Side-chain replacements in an antibody against a 2Fe-2S ferredoxin domain

The antibody in this document covers a patch of strands, loops and a helix on a 2Fe-2S ferredoxin-type domain-containing protein from Burkholderiales. The patch mixes aromatic rings, prolines and charged side chains, and includes the target's C-terminus.

Target sequence: MSGTFTVRLQRPGADPLQFEAPADLPVLLAAERAGLTMESSCRNGTCRSCICFMDAGSVAYRIAWPGLSLDEKREGWILPCVAYATADLQLSLPL

Starting antibody variable domains: VH: EVQLVQSGAEVKKPGSSVKVSCKASGYTFYMYSISWVRQAPGQGLEWMGEIIPYAGTAYYAQKFQGRVTITADESTSTAYMELSSLRSEDTAVYYCARSIPFARRMNYWGQGTLVTVSS VL: NFMLTQPHSVSESPGKTVTISCTRSSGSIESYPVQWYQQRPGSAPTTVIYRGTYRLSGVPDRFSGSIDSSSNSASLTISGLKTEDEADYYCQSGDFDLNIAVFGGGTKLTVL

Computed backbone of the complex, before any changes:
């Protein structure tokens, strides 16, 4: 499914942000394209510096081994640097 | 394993304050929020607020706004809830729970702290 | 703000199945995922279901959660009831637009 999804991002002590994420672009890159700054380091899914919670929606990974355990994925942790939106997303930053 | 250990039971007089602690272990403290939930005798669960420790940002239920202060100390991995101007209806068991910031999904709970407000 | 409405009590025999409903008064239940907590008498709550349908580690698979968008409700289903399942059950949801969390009133499950 091609398309563009709406991402809402909650941040501590700040107003929520909203941006569009194309289905073929990692969520982190979509945020940066919209002029937002998110924590990142490796951008290949190994260092986990971009980690955040997905409270609603769904993502897919195009790499075989994103740096998340099964329990972390079930809890809603995602790595926006390698995650592709497959629905509208509600994201929360702990940092 | 994730553990939340709370301070012991307290008996308080009306008009005073109580401060309950919640020591967290078994996970990276700043990656989650801590919610505070109370339960009066024979009653249901009532959300009081949440602290996001990294930013020091707290959010409060409107009912408690102005009377509750929720804080965290990252260096000791401890959250605190202070309730002021205590009344008899504040008699309750107070719980801390590790939660997901903003979603307020609670996944691990402390053992509870009984606060009794009596003259 | 919004409310979550649960039945006050339900009862069922051991080995049978019970379903506890949780109806959200405003806002889509799909947009604000529901948690379920179990509280046995004299004990702290424990999380059994989060994000509507996921079991927390260690929770038996006879516990399941579901969402019905048409009635704007969530359900907790417990099959193969055991006497140890006798407890209070609370649904709960956050609302990141309102910056709050709300518990349902709780449902007392009796296993006869």
């Amino acid at each position: 499914m091609s398309g563009t999804f709406t991402v809402r991002l909650q941040r501590p002590g700040a107003d929520p942000l909203q941006f569009e994420a194309p289905a073929d672009l990692p969520v982190l890159l979509a945020a940066e394209r919209a002029g937002l700054t998110m924590e990142s380091s490796c951008r290949n899914g190994t260092c986990r510096s971009c980690i955040c919670f997905m409270d609603a929606g769904s993502v897919a990974y195009r790499i075989a081994w994103p740096g998340l355990s099964l329990d972390e994925k079930r809890e809603g942790w995602i790595l926006p640097c390698v995650a592709y939106a497959t629905a509208d997303l509600q994201l929360s930053l702990p940092l | 394993e994730v553990q939340l250990v709370q301070s012991g039971a307290e008996v308080k007089k009306p008009g005073s304050s109580v401060k309950v602690s919640c020591k967290a272990s078994g996970y990276t403290f700043y990656m989650y929020s801590i919610s505070w939930v109370r339960q009066a005798p024979g009653q249901g669960l009532e959300w009081m607020g949440e602290i996001i420790p990294y930013a020091g940002t707290a959010y409060y239920a409107q009912k408690f706004q102005g009377r509750v202060t929720i804080t965290a100390d990252e260096s000791t991995s401890t959250a605190y809830m202070e309730l002021s101007s205590l009344r008899s209806e504040d008699t309750a068991v107070y719980y801390c729970a590790r939660s997901i910031p903003f979603a307020r999904r609670m996944n691990y709970w402390g053992q509870g702290t009984l606060v009794t407000v009596s003259s | 703000n919004f409310m979550l409405t649960q039945p006050h009590s339900v009862s069922e025999s051991p080995g049978k199945t019970v379903t506890i409903s949780c109806t959200r008064s405003s806002g889509s239940i799909e947009s604000y995922p529901v948690q379920w907590y179990q509280q046995r008498p004299g004990s702290a709550p424990t999380t059994v279901i989060y994000r509507g349908t996921y079991r927390l580690s260690g929770v038996p698979d006879r516990f399941s959660g579901s969402i019905d968008s048409s009635s704007n409700s969530a359900s907790l289903t417990i099959s193969g009831l055991k006497t140890e399942d006798e407890a209070d059950y609370y649904c709960q949801s956050g609302d990141f637009d309102l910056n709050i969390a709300v518990f349902g009133g709780g449902t007392k499950l009796t296993v006869l």

None of these antibodies has been made or assayed; all structures and outcomes are computed. Numbering is sequential along each chain, and antibody residues are marked heavy or light. Each trial is compared with the parent sequence, the best design up to that point.

Trial 1. Heavy Ile100 rests against target Phe53 and Glu75. Would heavy I100W be worth keeping?

Prediction: No, binding declines sharply, and no reliable bound arrangement emerges. Tryptophan's double ring is probably too large for this space.

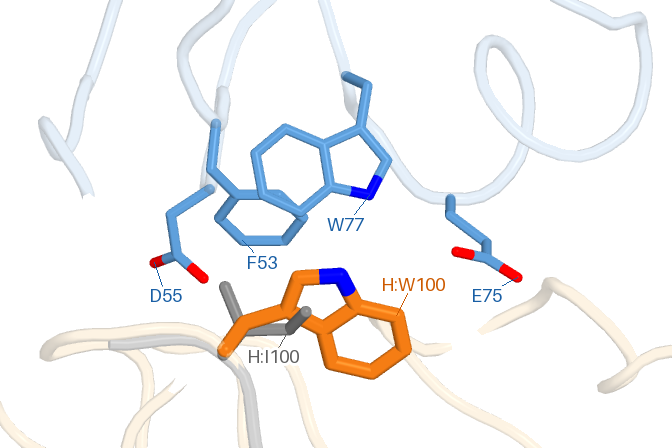
Heavy I100W beside target Phe53, Glu75 and Trp77, with the old side chain gray, the new one orange and target residues blue. In every panel, a dashed line is a polar contact in that particular model; the discussion ignores those that don't recur across predictions.

Trial 2. Heavy Ile100's neighbor, heavy Pro101, touches target Phe53 and Pro94, and its backbone hydrogen-bonds to target Ser92. Is binding impaired by heavy I100K together with heavy P101W?

Prediction: Yes, severely, and the antibody cannot be placed with confidence. A buried charge, extra bulk or a loosened loop could each be responsible.

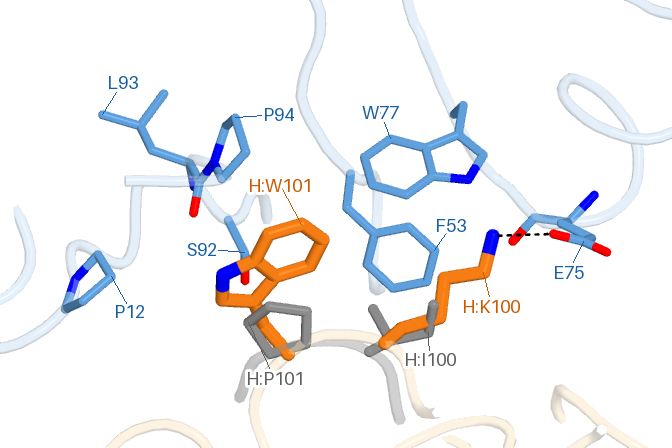
Heavy I100K and P101W near target Phe53, Glu75, Ser92 and Pro94.

Trial 3. Heavy Tyr30 lies against target Leu95. Is heavy Y30F likely to harm binding?

Prediction: Yes, greatly. The modelled complex becomes uncertain, and the contacts do not explain why removing a hydroxyl costs so much.

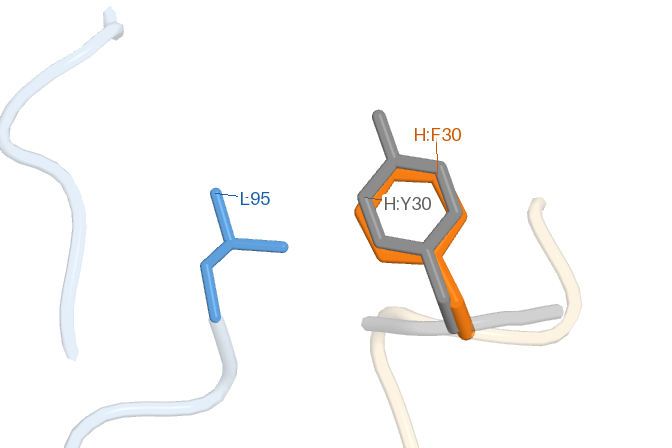
Heavy Y30F beside target Leu95.

Trial 4. Heavy Thr57 only grazes target Pro12 and Gly13. Does heavy T57I make the antibody a weaker binder?

Prediction: Stronger, in fact, and the replacement is kept. Isoleucine settles against target Pro12, while light Pro33 gains contact with target Asp55. A larger, nonpolar side chain plausibly covers the target's proline ring better.

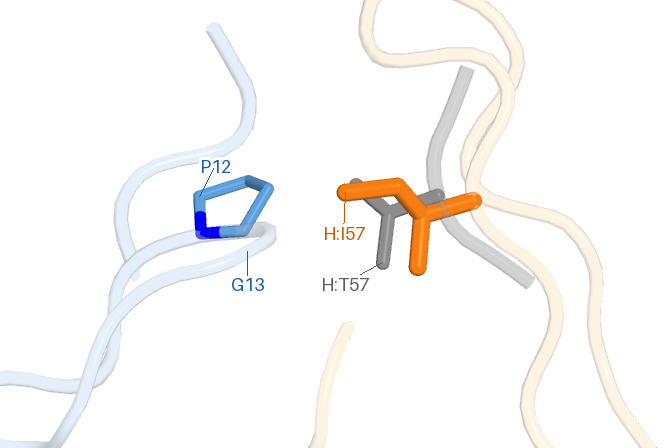
Heavy T57I beside target Pro12 and Gly13.

Trial 5. Light Arg51 hydrogen-bonds to the backbone of target Arg74 and touches target Gly76. Suppose light R51Y were present: would the antibody bind more poorly?

Prediction: Yes, far more poorly, with no dependable fit. A rigid ring may be unable to reach the target backbone as flexible arginine does.

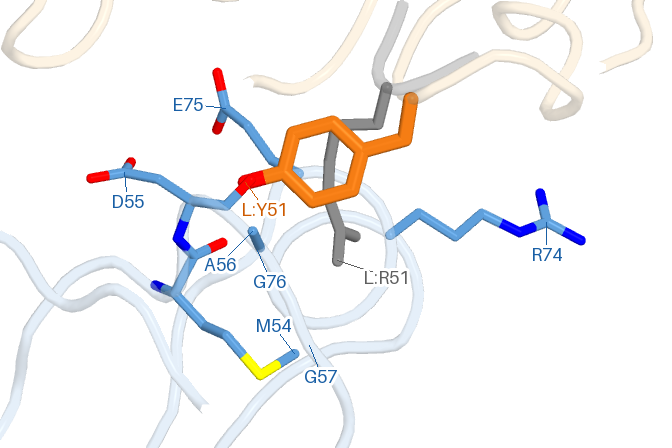
Light R51Y laid onto the earlier design's pose, near target Asp55, Arg74 and Gly76.

Trial 6. Heavy Tyr54 leans on target Leu95. Does the heavy Y54G variant show enhanced affinity over the parent sequence?

Prediction: Yes, enhanced, and it becomes the parent sequence. Glycine scarcely reaches target Pro94 and Leu95. Heavy Ile57 gains contact with target Gly13, and light Pro33 leaves target Asp55. Removing the ring, or freeing the backbone, may let this heavy loop sit more comfortably.

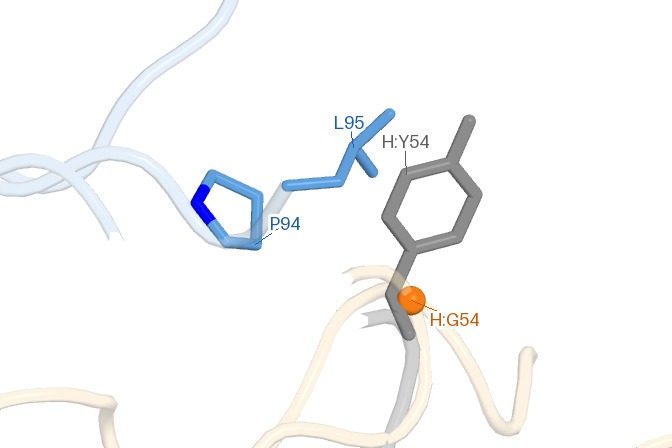
Heavy Y54G beside target Pro94 and Leu95.

Trial 7. Heavy Pro101 still meets target Phe53, Ser92 and Pro94. Would heavy P101Q be worth adopting?

Prediction: No, binding falls steeply, and the antibody's placement is unreliable. Proline likely supplies a compact nonpolar surface while holding the backbone ready for its hydrogen bond.

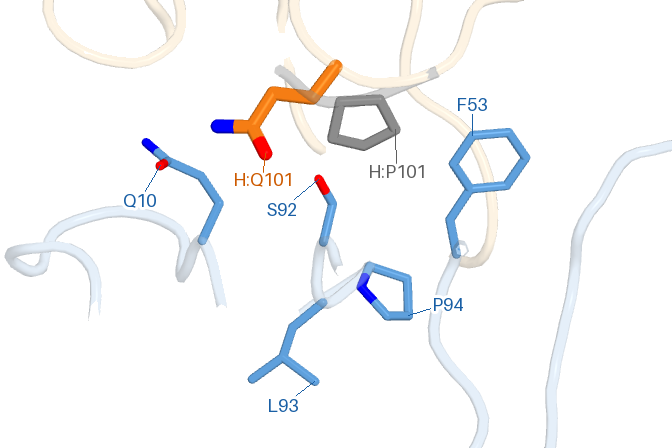
Heavy P101Q near target Phe53, Ser92 and Pro94.

Trial 8. Heavy Arg105 forms a salt bridge with target Asp55 and hydrogen-bonds to the backbone of target Glu75. Is binding impaired by heavy R105H?

Prediction: Yes, impaired. Histidine loses both links and touches target Phe53, which heavy Pro101 no longer does. Light Arg51 gains a hydrogen bond to the backbone of target Met54. Histidine is probably too short and too weakly charged to stand in for arginine.

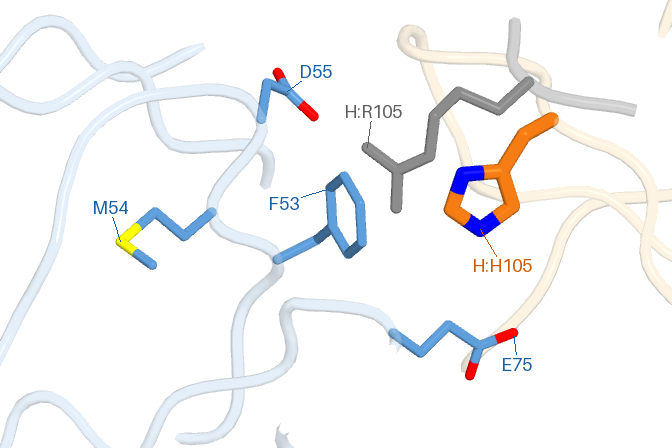
Heavy R105H near target Phe53, Asp55 and Glu75.

Trial 9. Heavy Tyr30 still contacts target Leu95, in a parent sequence that now carries heavy T57I and Y54G. Is heavy Y30F likely to be harmful here?

Prediction: No, likely neutral, and tyrosine stays. Phenylalanine keeps the same contact, so the hydroxyl seems dispensable here. The contrast with trial 3 may reflect the changed background or uncertainty in the modelling.

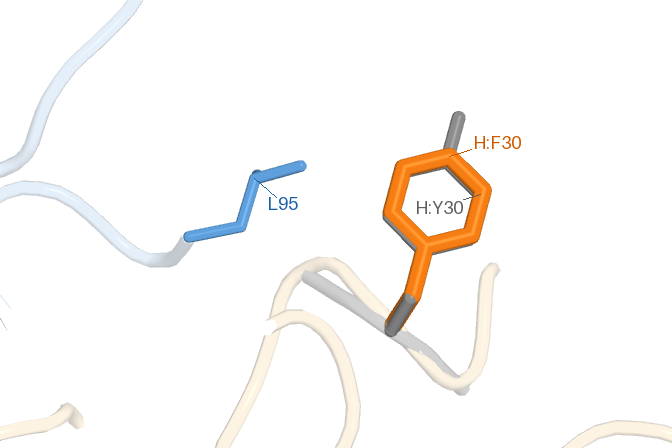
Heavy Y30F next to target Leu95.

Trial 10. Heavy Arg98 makes a salt bridge with target Glu75. Does heavy R98A make a weaker binder?

Prediction: Yes, a much weaker one. Alanine has no lasting contact with the target, and the missing charge pair is the likely cause.

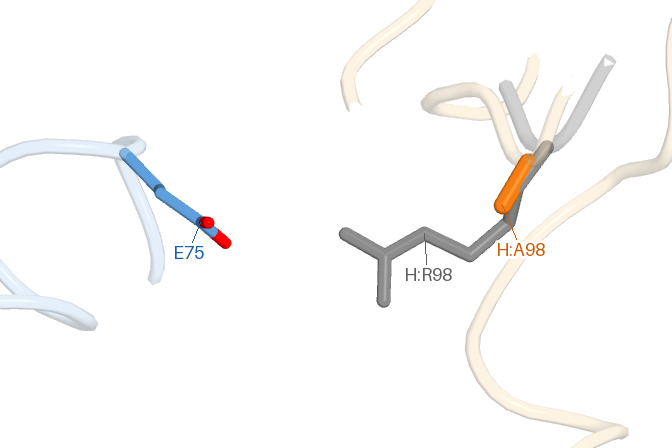
Heavy R98A beside target Glu75.

Trial 11. Light Ser31 just brushes target Ala56. Suppose light S31E were present: would binding be poorer?

Prediction: No, about as good as before, and serine stays. Glutamate forms a salt bridge with target Arg8, while light Phe96 loses a backbone hydrogen bond to target Gln10. Gain and loss may cancel.

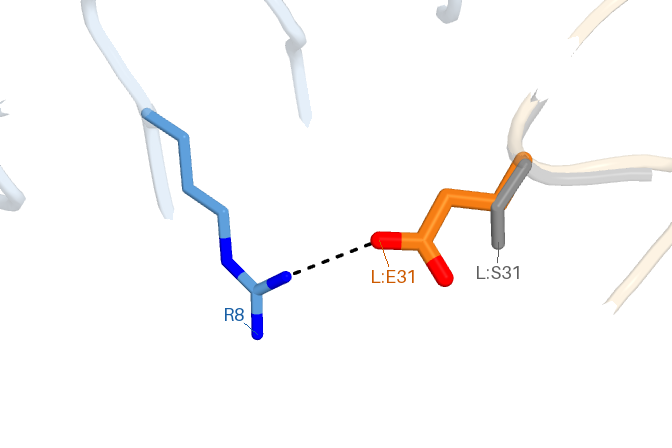
Light S31E beside target Arg8.

Trial 12. Heavy Ile100 still sits against target Phe53 and Glu75. Does heavy I100P enhance affinity over the parent sequence?

Prediction: Yes, and it is carried forward. Proline keeps only the contact with target Phe53. Heavy Tyr30, Ala55 and Pro101 gain contacts with target Pro94, Leu95 and Trp77, respectively, while heavy Met31, Tyr32 and Ala103 lose theirs with target Pro94, Phe53 and Asp55. Consecutive prolines may stiffen the loop in a shape that suits this surface.

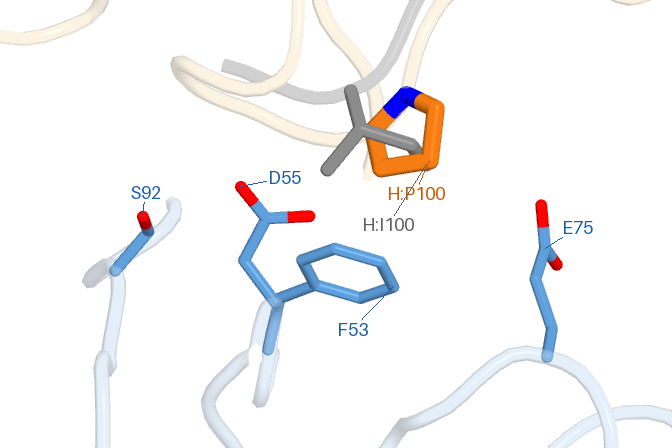
Heavy I100P near target Phe53, Asp55, Glu75 and Ser92.

Trial 13. Heavy Tyr32 touches and hydrogen-bonds to target Glu75 and Trp77, and heavy Ile57 covers target Pro12 and Gly13. Is binding impaired by heavy Y32K with heavy I57L?

Prediction: Yes, badly, leaving no trustworthy model of the complex. Losing tyrosine's ring and hydroxyl is the larger chemical change, but neither replacement is tried alone.

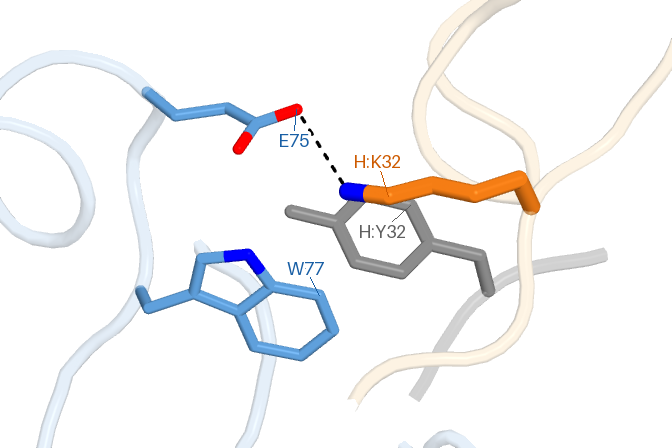
Heavy Y32K beside target Glu75 and Trp77.

Trial 14. Heavy Tyr30 now spans target Pro94 and Leu95. Is heavy Y30L likely to harm binding?

Prediction: Yes, likely harmful. Leucine only skims target Pro94 and loses target Leu95, although heavy Pro100 gains contact with target Glu75. An aromatic ring seems to reach the target's C-terminus better.

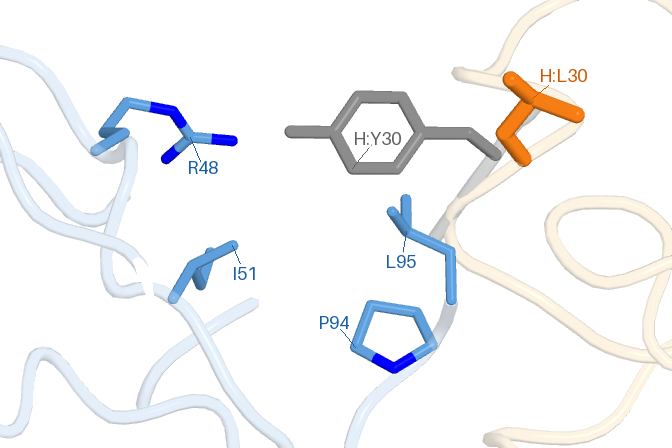
Heavy Y30L near target Arg48, Ile51, Pro94 and Leu95.

Trial 15. Light Arg51 now hydrogen-bonds to the backbone of target Asp55. Light Phe96 touches target Gln90 and makes a backbone hydrogen bond to target Gln10. Do light R51K and light F96T together make a weaker binder?

Prediction: No, a stronger one, and both are kept. Lysine preserves the bond to target Asp55, while threonine rests against target Gln10 in place of phenylalanine's contacts. A small polar residue may suit this polar edge, but the gain cannot be assigned to either replacement.

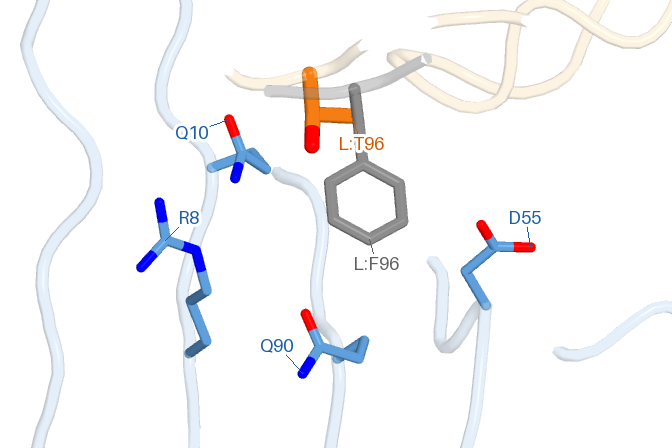
Light F96T near target Arg8, Gln10, Asp55 and Gln90.

Trial 16. Heavy Ile57 lies across target Pro12 and Gly13. Suppose heavy I57H were present: would the antibody be a poorer binder?

Prediction: No, about as good, and isoleucine stays. Histidine covers the same residues, suggesting that sufficient size matters more here than a strictly nonpolar side chain.

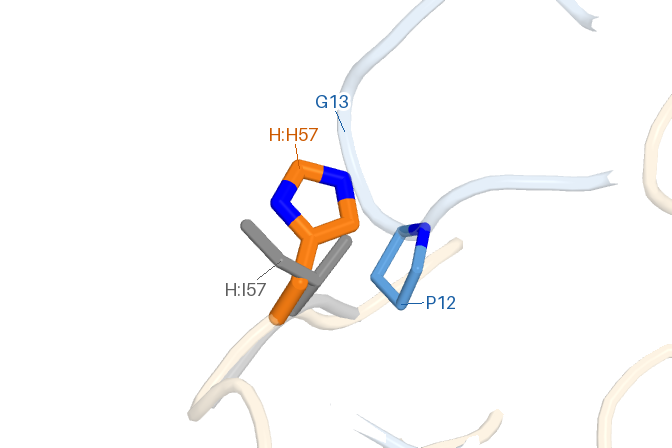
Heavy I57H beside target Pro12 and Gly13.

Trial 17. Heavy Ile57 meets target Pro12 and Gly13, and heavy Pro100 meets target Phe53. Does heavy I57T with heavy P100N show enhanced affinity over the parent sequence?

Prediction: No, greatly diminished, with no convincing bound position. Thinner coverage of target Pro12 and a more flexible antibody loop could both contribute.

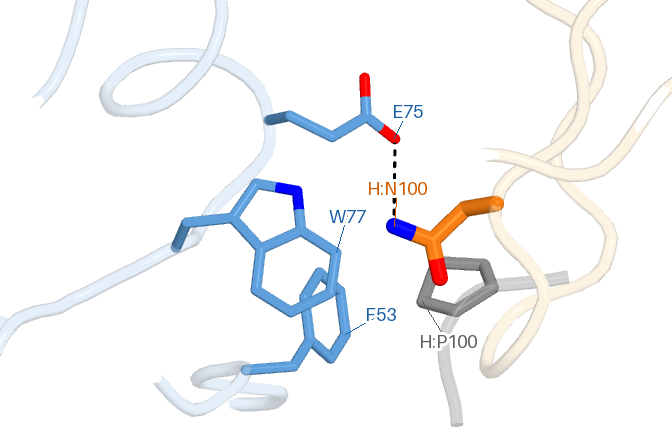
Heavy P100N near target Phe53, Glu75 and Trp77.

The best design comes from trial 15. It carries heavy Y54G, T57I and I100P with light R51K and F96T, has a confidently modelled interface, and is predicted to bind far better than the start.

Final sequence: VH: EVQLVQSGAEVKKPGSSVKVSCKASGYTFYMYSISWVRQAPGQGLEWMGEIIPGAGIAYYAQKFQGRVTITADESTSTAYMELSSLRSEDTAVYYCARSPPFARRMNYWGQGTLVTVSS VL: NFMLTQPHSVSESPGKTVTISCTRSSGSIESYPVQWYQQRPGSAPTTVIYKGTYRLSGVPDRFSGSIDSSSNSASLTISGLKTEDEADYYCQSGDTDLNIAVFGGGTKLTVL

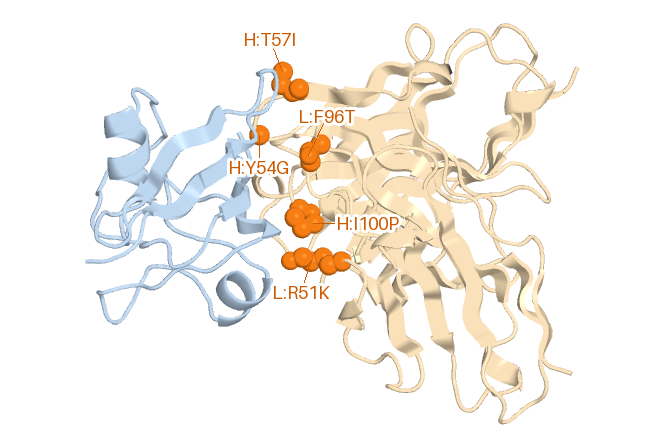
The final complex, with the target pale blue, the antibody pale orange and side chains that differ from the start as orange spheres.

At the center of this interface, the predictions favor compact prolines at heavy 100 and 101 against target Phe53, with heavy Pro101 also hydrogen-bonding to target Ser92. They favor an aromatic ring at heavy 30 by the target's C-terminus, glycine over tyrosine at heavy 54, and isoleucine or histidine at heavy 57 to cover target Pro12 and Gly13. Heavy Tyr32, against target Glu75 and Trp77, and heavy Phe102, along target Gln10 to Pro12, also carry the modelled interface, though no trial isolates either.

Among polar positions, the predictions favor arginine at heavy 105 for target Asp55, and also at heavy 98, although its earlier salt bridge with target Glu75 is not among the final contacts. Lysine at light 51 and threonine at light 96 are favored as a pair. The predictions argue against bulky rings at heavy 100 or light 51, giving up heavy Pro101, and shortening either of those heavy-chain arginines.